Interviewer: The target is a PadR family transcriptional regulator from Haloarculaceae: MAKEDRQQQVLQFLAEYDLALPPRAIYRNLRLHYNITFGYSSVDNYLDEFVEEGLCDRVDPEKLEERELVSLPSGRTHRAYYIITEKGRDKLSD

The starting nanobody, numbered sequentially along its chain: QVQLQQSGGGLVQAGGSLRLSCAASGRIPDSYAFGWFRQAPGKEREFVGGIRLRNGLLTYADSVRGRFTISRDDAKATVYLQMNSLKPEDTAVYYCATGRVNGSDYDESDYDIWGQGTQVTVSS

The predicted pose of the binder on its target:
């Protein structure tokens, strides 16, 4: 399976759930419901690439408890949650 | 073409409250957000807060977080800005806007449709 196909699976999951999730939860759902064969480190790397490309945003999970979307500073990945952007949704239509 | 009609501004004493309304003339796509902006005399227009239609997630400027609350009524196609604990520094013309936001809710260039503006004046 090509890298682009694996990336599409990750992005498709994020679009279907429309939630901000941590990398471990994203990986677990991909394993259980999408039968992926690639590992956690691949998922983590793809999420970083998505943020760099503007396809996902890193957000503060504590603010999500209040229904508020607060982007984390550039490069801050510790305990970050990831949510798909509208640009990310557009990528899936290509 | 969708239009935004604003109401609810006025004069209020510091510490008081006002509720602004922004009613859309038709349906707005789920990919859109509503944003509130304000422009004080002699200042640049600045983002106040917004709500994404797809998931209802909110964004607030630091200067208003905890004092202002955004809500919506889908049946009336209306977004509200509840402003509490008002300060003289909140005096401005307030605008609602809607547009397709790509990752950053405070970027006013993503907002295509703007309301007419509503004056809010907070006296000390």
């Amino acid at each position: 399976m090509a890298k682009e196909d694996r990336q599409q699976q990750v992005l498709q999951f994020l679009a279907e759930y429309d939630l901000a999730l941590p990398p471990r939860a994203i990986y677990r759902n991909l394993r259980l419901h999408y039968n992926i064969t690639f590992g956690y480190s691949s998922v983590d790397n793809y999420l970083d690439e998505f943020v760099e490309e503007g396809l996902c945003d890193r957000v503060d999970p504590e603010k999500l408890e209040e229904r508020e979307l607060v982007s984390l500073p550039s490069g801050r990945t510790h305990r970050a949650y990831y949510i798909i952007t509208e640009k990310g949704r557009d990528k899936l239509s290509d | 073409q969708v239009q935004l009609q604003q109401s609810g501004g006025g004069l209020v004493q510091a510490g008081g409250s006002l509720r602004l309304s922004c009613a859309a003339s038709g349906r707005i796509p789920d990919s859109y957000a509503f944003g509130w902006f304000r422009q004080a005399p002699g200042k640049e227009r600045e983002f106040v807060g917004g709500i994404r239609l797809r998931n209802g997630l909110l964004t607030y400027a630091d200067s208003v977080r905890g004092r202002f609350t955004i809500s919506r009524d889908d049946a009336k196609a209306t977004v509200y800005l509840q402003m509490n604990s008002l300060k003289p520094e909140d005096t401005a013309v307030y605008y609602c806007a809607t547009g397709r936001v790509n990752g950053s809710d405070y970027d006013e260039s993503d907002y295509d449709i703007w309301g007419q503006g509503t004056q809010v004046t907070v006296s000390s």

Designer: All structures and binding effects here are computational predictions, with no experimental measurements behind them.

Interviewer: What does swapping the binder's Gly56 to Arg, in CDR2, do?

Designer: It is predicted to strengthen binding, so this design becomes the parent. Gly56 grazes the target's Arg67 and the arginine only grazes Leu69, but the nanobody settles differently. Its Arg52 leaves Leu69 for a salt bridge with the target's Asp57. Its Asn55 trades a hydrogen bond to Arg67 for contact with Leu69 and Ile83, and its Arg54 leaves Asp18. The gain probably comes from this rearrangement.

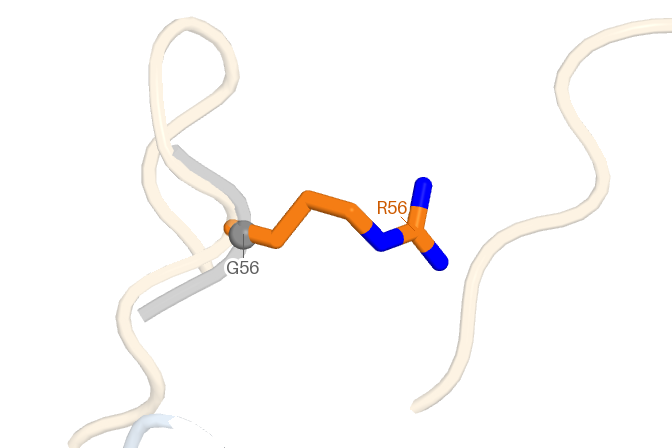
Gly56 to Arg, with the old binder laid onto the new pose, the old residue gray and the new one orange; no target residue, otherwise blue, is near enough to appear. In every panel, a dashed line is a polar contact in that particular model; the description keeps to bonds found in a majority of the models.

Interviewer: And Leu58 to Phe, in the same loop?

Designer: That comes out behind in the prediction. Leu58 pairs its backbone with the target's Leu69 and Ser71 and rests against Val70. With Phe, the pairing slides to Arg67 and Leu69, as in the starting design, and the binder's Asn55 loses Leu69 and Ile83. The ring may favor the earlier arrangement.

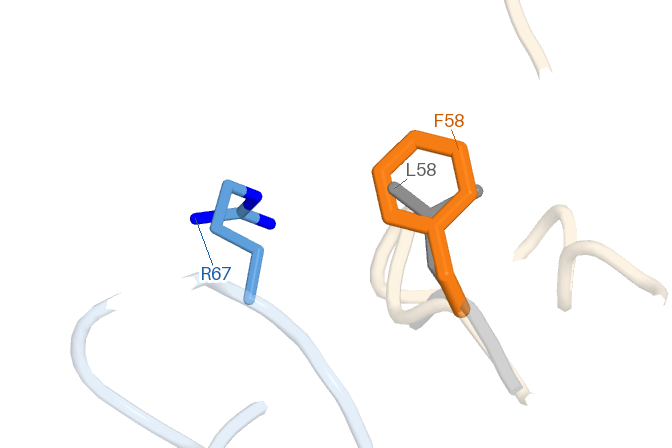
Leu58 to Phe beside the target's Arg67, with the old binder laid onto the new pose.

Interviewer: What about the binder's Asn55 to Thr?

Designer: Predicted binding is essentially unchanged, and the parent stays. Asn55 lies against the target's Leu69 and Ile83, while Thr keeps only Ile83. Another small polar residue seems to serve about as well.

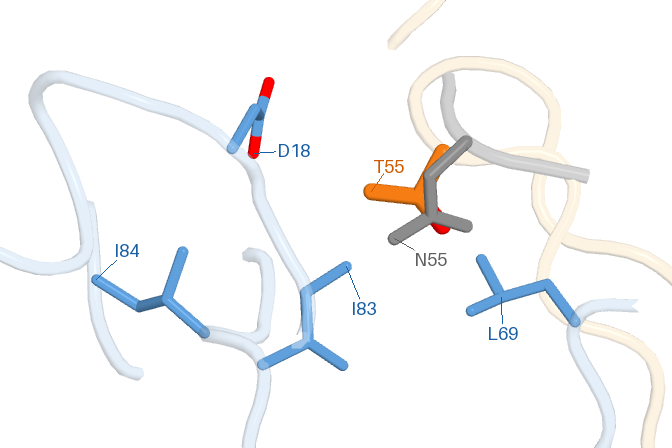
Asn55 to Thr, with the target's Asp18, Leu69, Ile83 and Ile84.

Interviewer: How does Arg54 to Gln, also in CDR2, fare?

Designer: It is predicted to bind far more weakly. Arg54 forms a salt bridge with the target's Glu86 and lies against Arg89, despite their like charges. Neutral Gln only brushes Glu86, and the binder's Ser31, Asn55 and Leu58 lose contacts too. The charge pair may help anchor the loop.

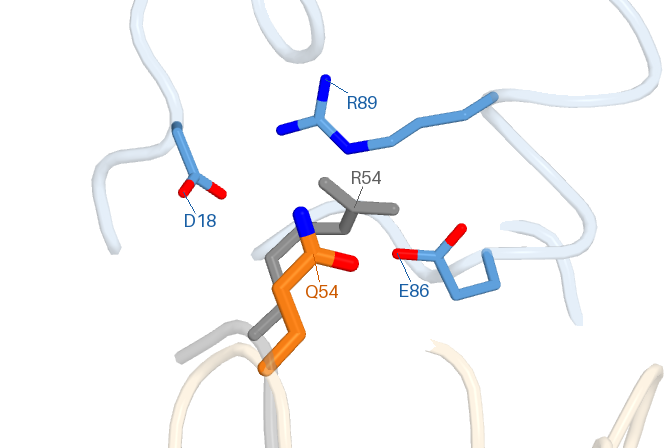
Arg54 to Gln, near the target's Asp18, Glu86 and Arg89.

Interviewer: Over in CDR1, what happens with Ser31 to Leu?

Designer: Predicted binding is reduced. Either residue touches the target's Glu86, but with Leu the binder's Arg100 loses its salt bridge to that glutamate. A hydrophobic side chain offers nothing to replace the charge pair.

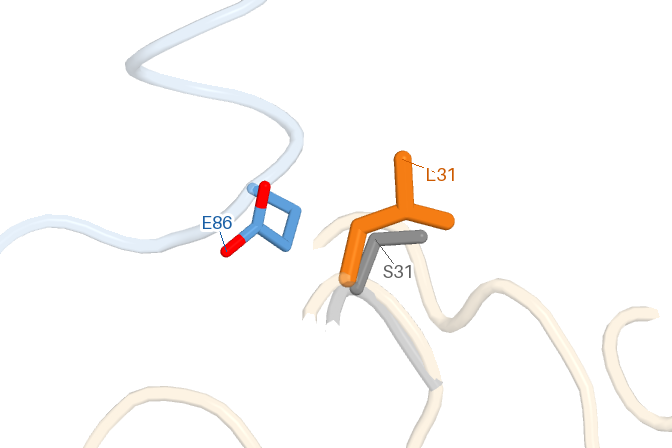
Ser31 to Leu, next to the target's Glu86.

Interviewer: Suppose CDR2's Leu57 goes to Arg.

Designer: The swap is predicted to weaken binding. Leu57 nestles among the target's Asp57, Leu69, Val70 and Ser71. Arg gives up Val70 but gains Val59, a hydrogen bond to Ser71 and a salt bridge to Asp57. Meanwhile the binder's Arg52 loses Asp57, Asn55 loses Ile83 and Arg100 loses Glu86. The new bridge seems to displace an existing one.

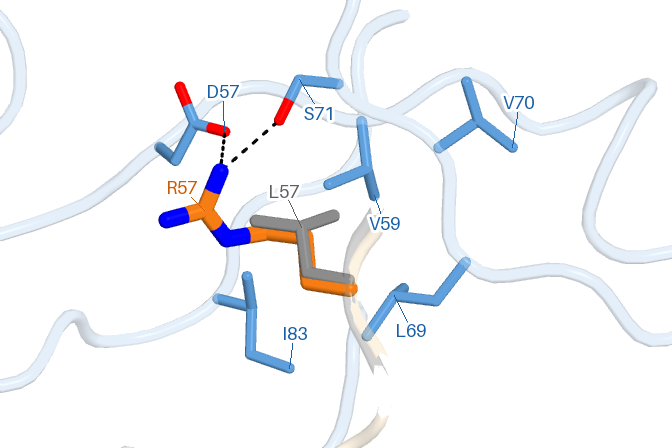
Leu57 to Arg among the target's Asp57, Val59, Leu69, Val70, Ser71 and Ile83.

Interviewer: And the binder's Ser31 to Arg?

Designer: It comes out level with the parent in the prediction and is not kept. Arg retains serine's contact with the target's Glu86 and adds salt bridges to Glu86 and Asp90. The binder's Arg100 again loses Glu86, so the gain and loss plausibly cancel.

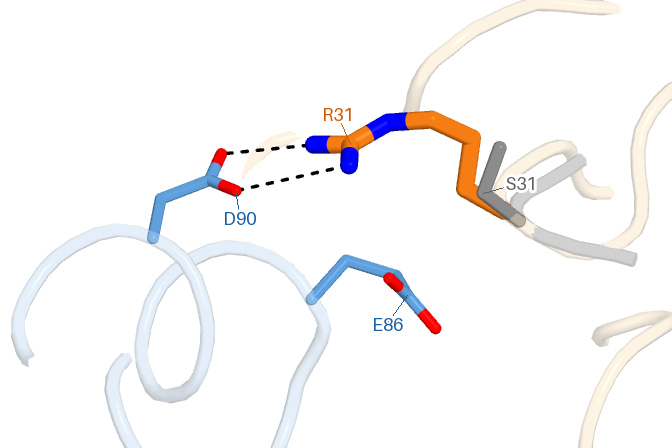
Ser31 to Arg, with the target's Glu86 and Asp90.

Interviewer: What does the binder's Leu58 to Trp give?

Designer: A design that falls far behind in the prediction. As with Phe, the backbone pairing moves from the target's Leu69 and Ser71 to Arg67 and Leu69. The side chain meets Arg67 instead of Val70, and the binder's Asn55 and Leu57 lose partners. The larger ring may be harder still to accommodate.

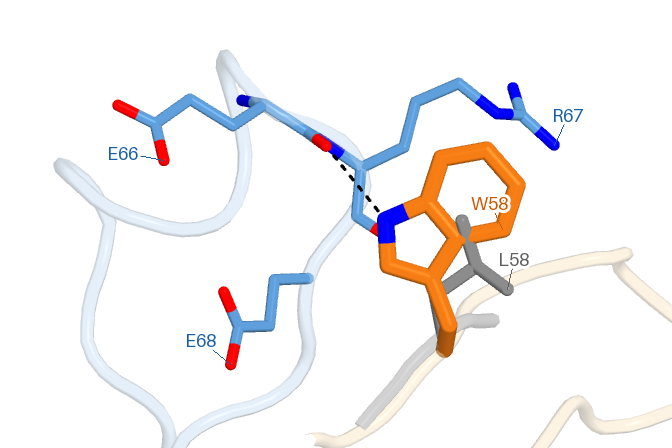
Leu58 to Trp by the target's Glu66, Arg67 and Glu68, with the old binder laid onto the new pose.

Interviewer: How about the binder's Arg54 to Gly?

Designer: Predicted binding is sharply reduced. Without a side chain, the position loses the target's Glu86 and Arg89 and finds no lasting partner. The binder's Asn55 also comes off Ile83, which again suggests that Arg54 steadies its neighbors.

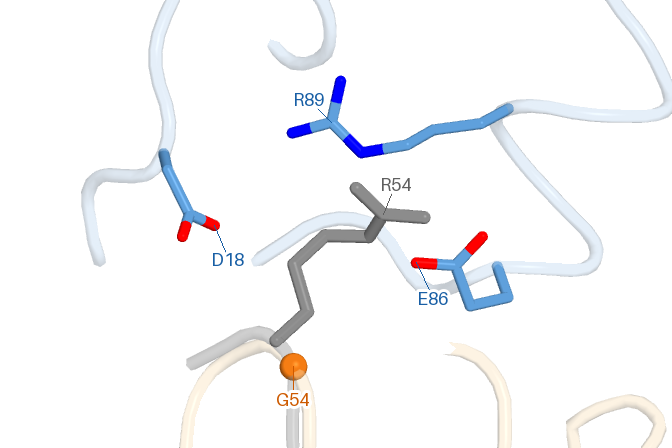
Arg54 to Gly, with the target's Asp18, Glu86 and Arg89.

Interviewer: In CDR3, what is the effect of Arg100 to Asn?

Designer: This design is predicted to bind more weakly. Arg100 forms salt bridges with the target's Glu86 and Asp90, which sit a helical turn apart. Asn, shorter and uncharged, holds neither.

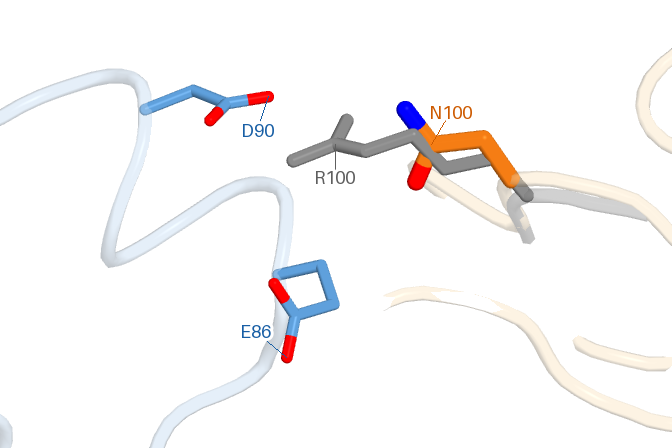
Arg100 to Asn, facing the target's Glu86 and Asp90.

Interviewer: And the binder's Arg56 to His?

Designer: That is predicted to weaken binding, so Arg56 stays. His skims the target's Arg67 where Arg skims Leu69, and the nanobody slips back toward its starting placement. Its Leu58 pairs with Arg67, while its Asn55 loses Leu69 and Ile83. Position 56 seems to influence how the loop sits, though its faint contacts don't show how.

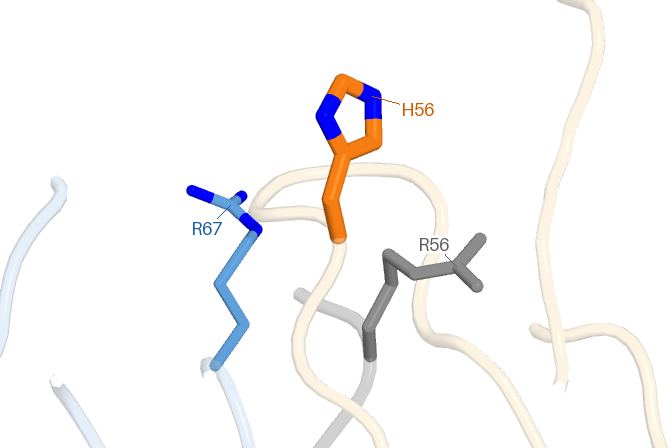
Arg56 to His, near the target's Arg67.

Interviewer: What about Arg52 to Trp, in CDR2?

Designer: It comes out well behind in the prediction, a large loss. Arg52 bridges to the target's Asp57 and leans on Thr85. Trp does neither and only brushes Glu86. A bulky, rigid ring probably fits this polar spot poorly.

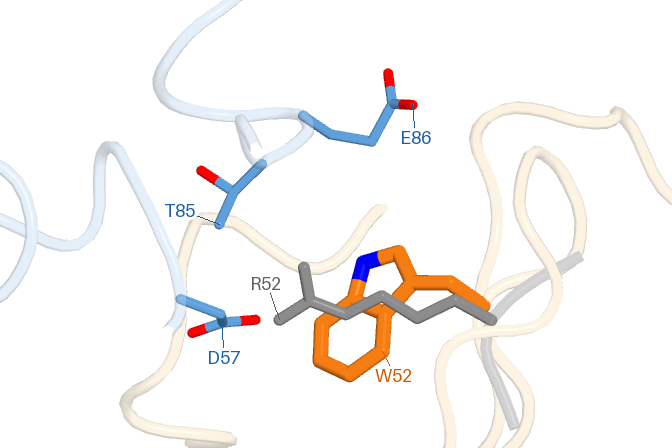
Arg52 to Trp, with the target's Asp57, Thr85 and Glu86.

Interviewer: How does the binder's Arg54 to Ser compare with the parent?

Designer: Predicted binding is reduced, though less than with Gln or Gly. Ser loses the target's Arg89 and keeps only a glancing contact with Glu86, while the binder's Ser31 and Asn55 lose Glu86 and Ile83, respectively. All these replacements break the salt bridge, and the contacts don't explain why Ser costs less.

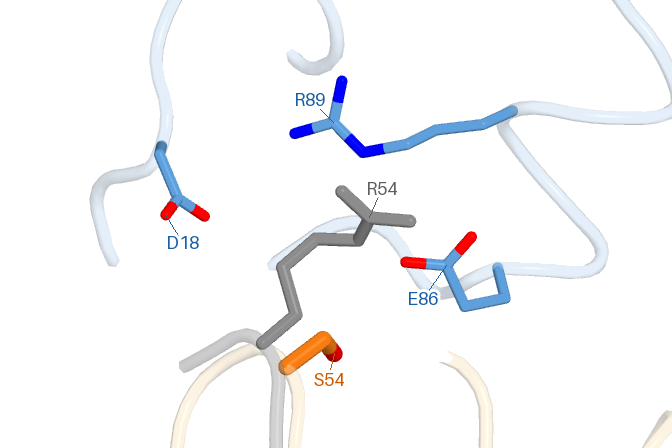
Arg54 to Ser, beside the target's Asp18, Glu86 and Arg89.

Interviewer: And the binder's Arg100 to Gln?

Designer: The design is predicted to bind more weakly. Gln is longer than Asn, yet merely grazes the target's Asp90 in place of the salt bridges to Glu86 and Asp90. A neutral amide apparently cannot stand in for the positive charge.

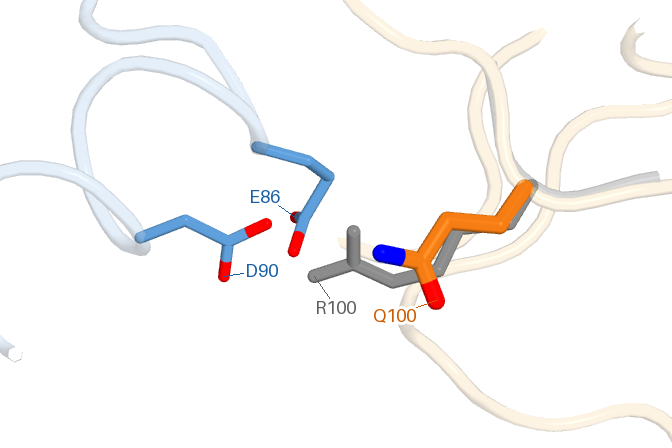
Arg100 to Gln, with the target's Glu86 and Asp90.

Interviewer: What happens with the binder's Asn55 to Phe?

Designer: It is predicted to weaken binding greatly. Phe keeps the target's Ile83 but exchanges Leu69 for Asp18, and the binder's Arg54 loses contact with Arg89. Since Thr gives up Leu69 without penalty, the likelier problem is a bulky ring beside an acid and next to Arg54.

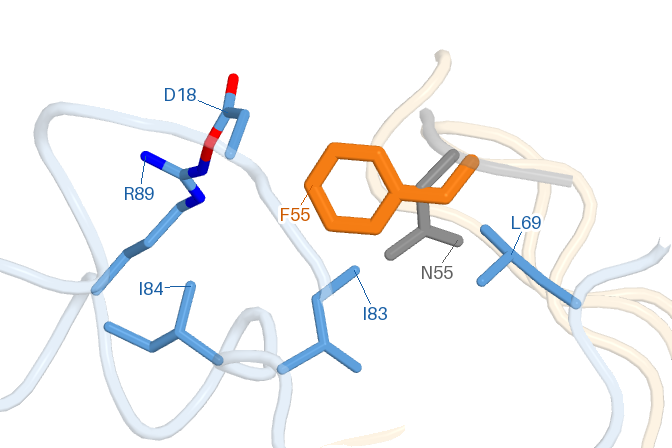
Asn55 to Phe among the target's Asp18, Leu69, Ile83, Ile84 and Arg89.

Interviewer: And the binder's Arg52 to Asn?

Designer: Predicted binding is about the same, so the parent stays. Like Trp, Asn loses the target's Asp57 and Thr85 and just reaches Glu86. The salt bridge therefore looks dispensable, and tryptophan's penalty more likely reflects its bulk.

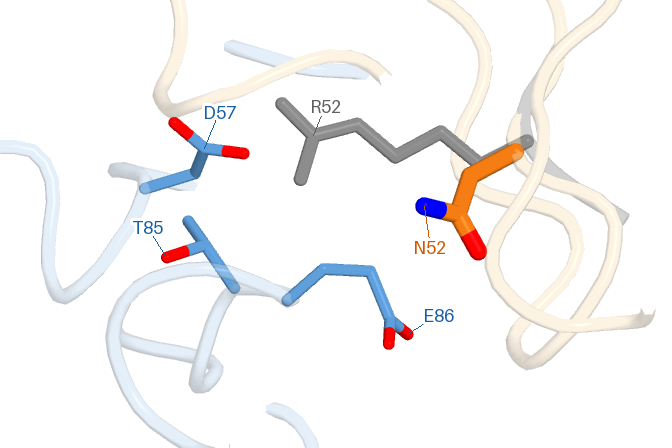
Arg52 to Asn, near the target's Asp57, Thr85 and Glu86.

Interviewer: What about Arg52 to Lys, at that same position?

Designer: Predicted binding is improved, and this becomes the parent, carrying Lys52 and Arg56. Lys keeps the salt bridge to the target's Asp57 and drops the contact with Thr85. Its slimmer tip may fit more easily, but the contacts alone don't explain the gain.

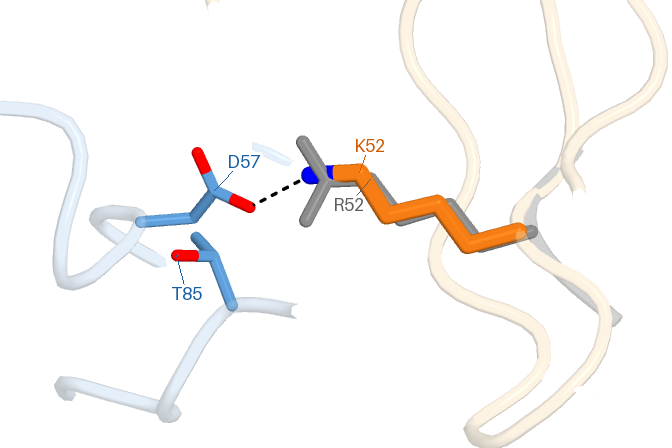
Arg52 to Lys, with the target's Asp57 and Thr85.

Interviewer: How does Leu58 to Phe do in this parent?

Designer: It comes out about even in the prediction, and Leu stays. This time the backbone remains paired with the target's Leu69 and Ser71. Phe loses the Val70 contact and a further hydrogen bond to Ser71, while the binder's Ser104 gains one to Asp57. The earlier penalty may thus have come from the loop moving, which shows how a swap's effect can depend on its parent.

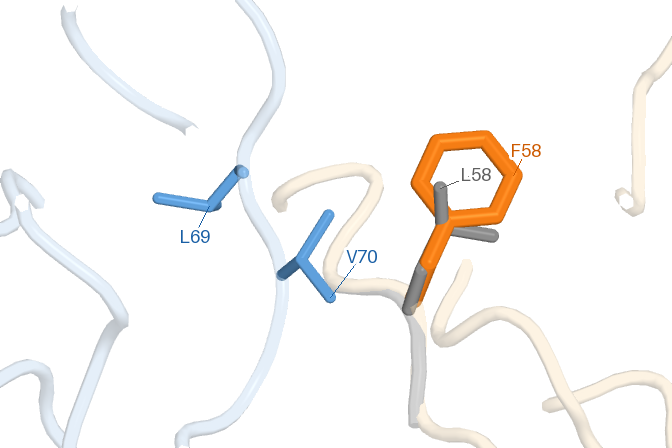
Leu58 to Phe, beside the target's Leu69 and Val70.

Interviewer: And Ser104 to Asn, in CDR3?

Designer: It is predicted to bind more tightly and is kept. Ser104 has no lasting partner, whereas Asn hydrogen-bonds to the backbone of the target's Val51 and Cys56 and rests against Gly54. Its longer amide side chain, both donor and acceptor, suits exposed backbone. The binder's Asn102 also pairs backbones with the target's Glu86 and Lys87, and its Asp62 bonds to Ser74, so the benefit may be spread more widely.

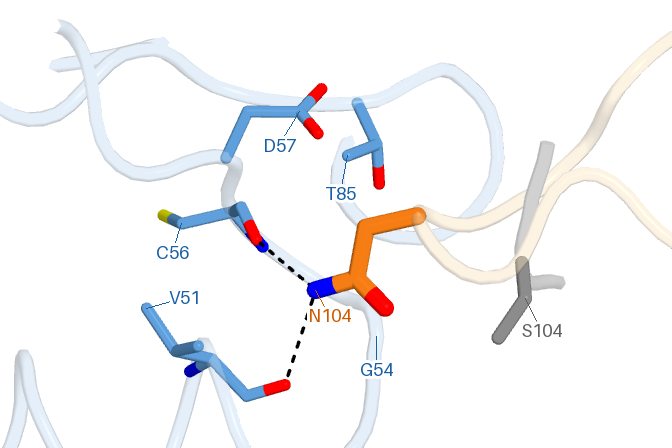
Ser104 to Asn, with the target's Val51, Gly54, Cys56, Asp57 and Thr85.

Interviewer: Which design is best overall?

Designer: The one combining Gly56 to Arg, Arg52 to Lys and Ser104 to Asn. It comes out far ahead of the start in the prediction, with a confidently modelled interface.

Its sequence is: QVQLQQSGGGLVQAGGSLRLSCAASGRIPDSYAFGWFRQAPGKEREFVGGIKLRNRLLTYADSVRGRFTISRDDAKATVYLQMNSLKPEDTAVYYCATGRVNGNDYDESDYDIWGQGTQVTVSS

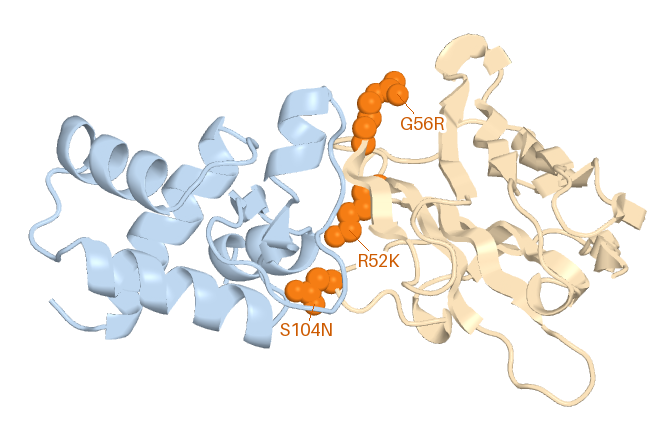
The whole final complex, with the target pale blue, the binder pale orange and the side chains that differ from the start as orange spheres.

Interviewer: So what does this target want from a binder?

Designer: The predictions favor arginines at binder positions 54 and 100, the first facing the target's Glu86 and the second both Glu86 and Asp90. Opposite the target's Asp57, Lys does best at binder position 52.

They also favor CDR2 lying along the target's loop from Leu69 to Ser71, with leucines at 57 and 58, backbone pairing through 58, Arg at 56 and a small polar residue at 55. In CDR3, they favor Asn at 104, where it can reach the target's backbone at Val51 and Cys56.

They disfavor neutral replacements at binder positions 54 and 100, large rings at 52 and 55, Trp at 58 and Leu at 31. Extra arginines at 31 or 57 bring no predicted gain, apparently because they compete for acidic residues the binder already holds.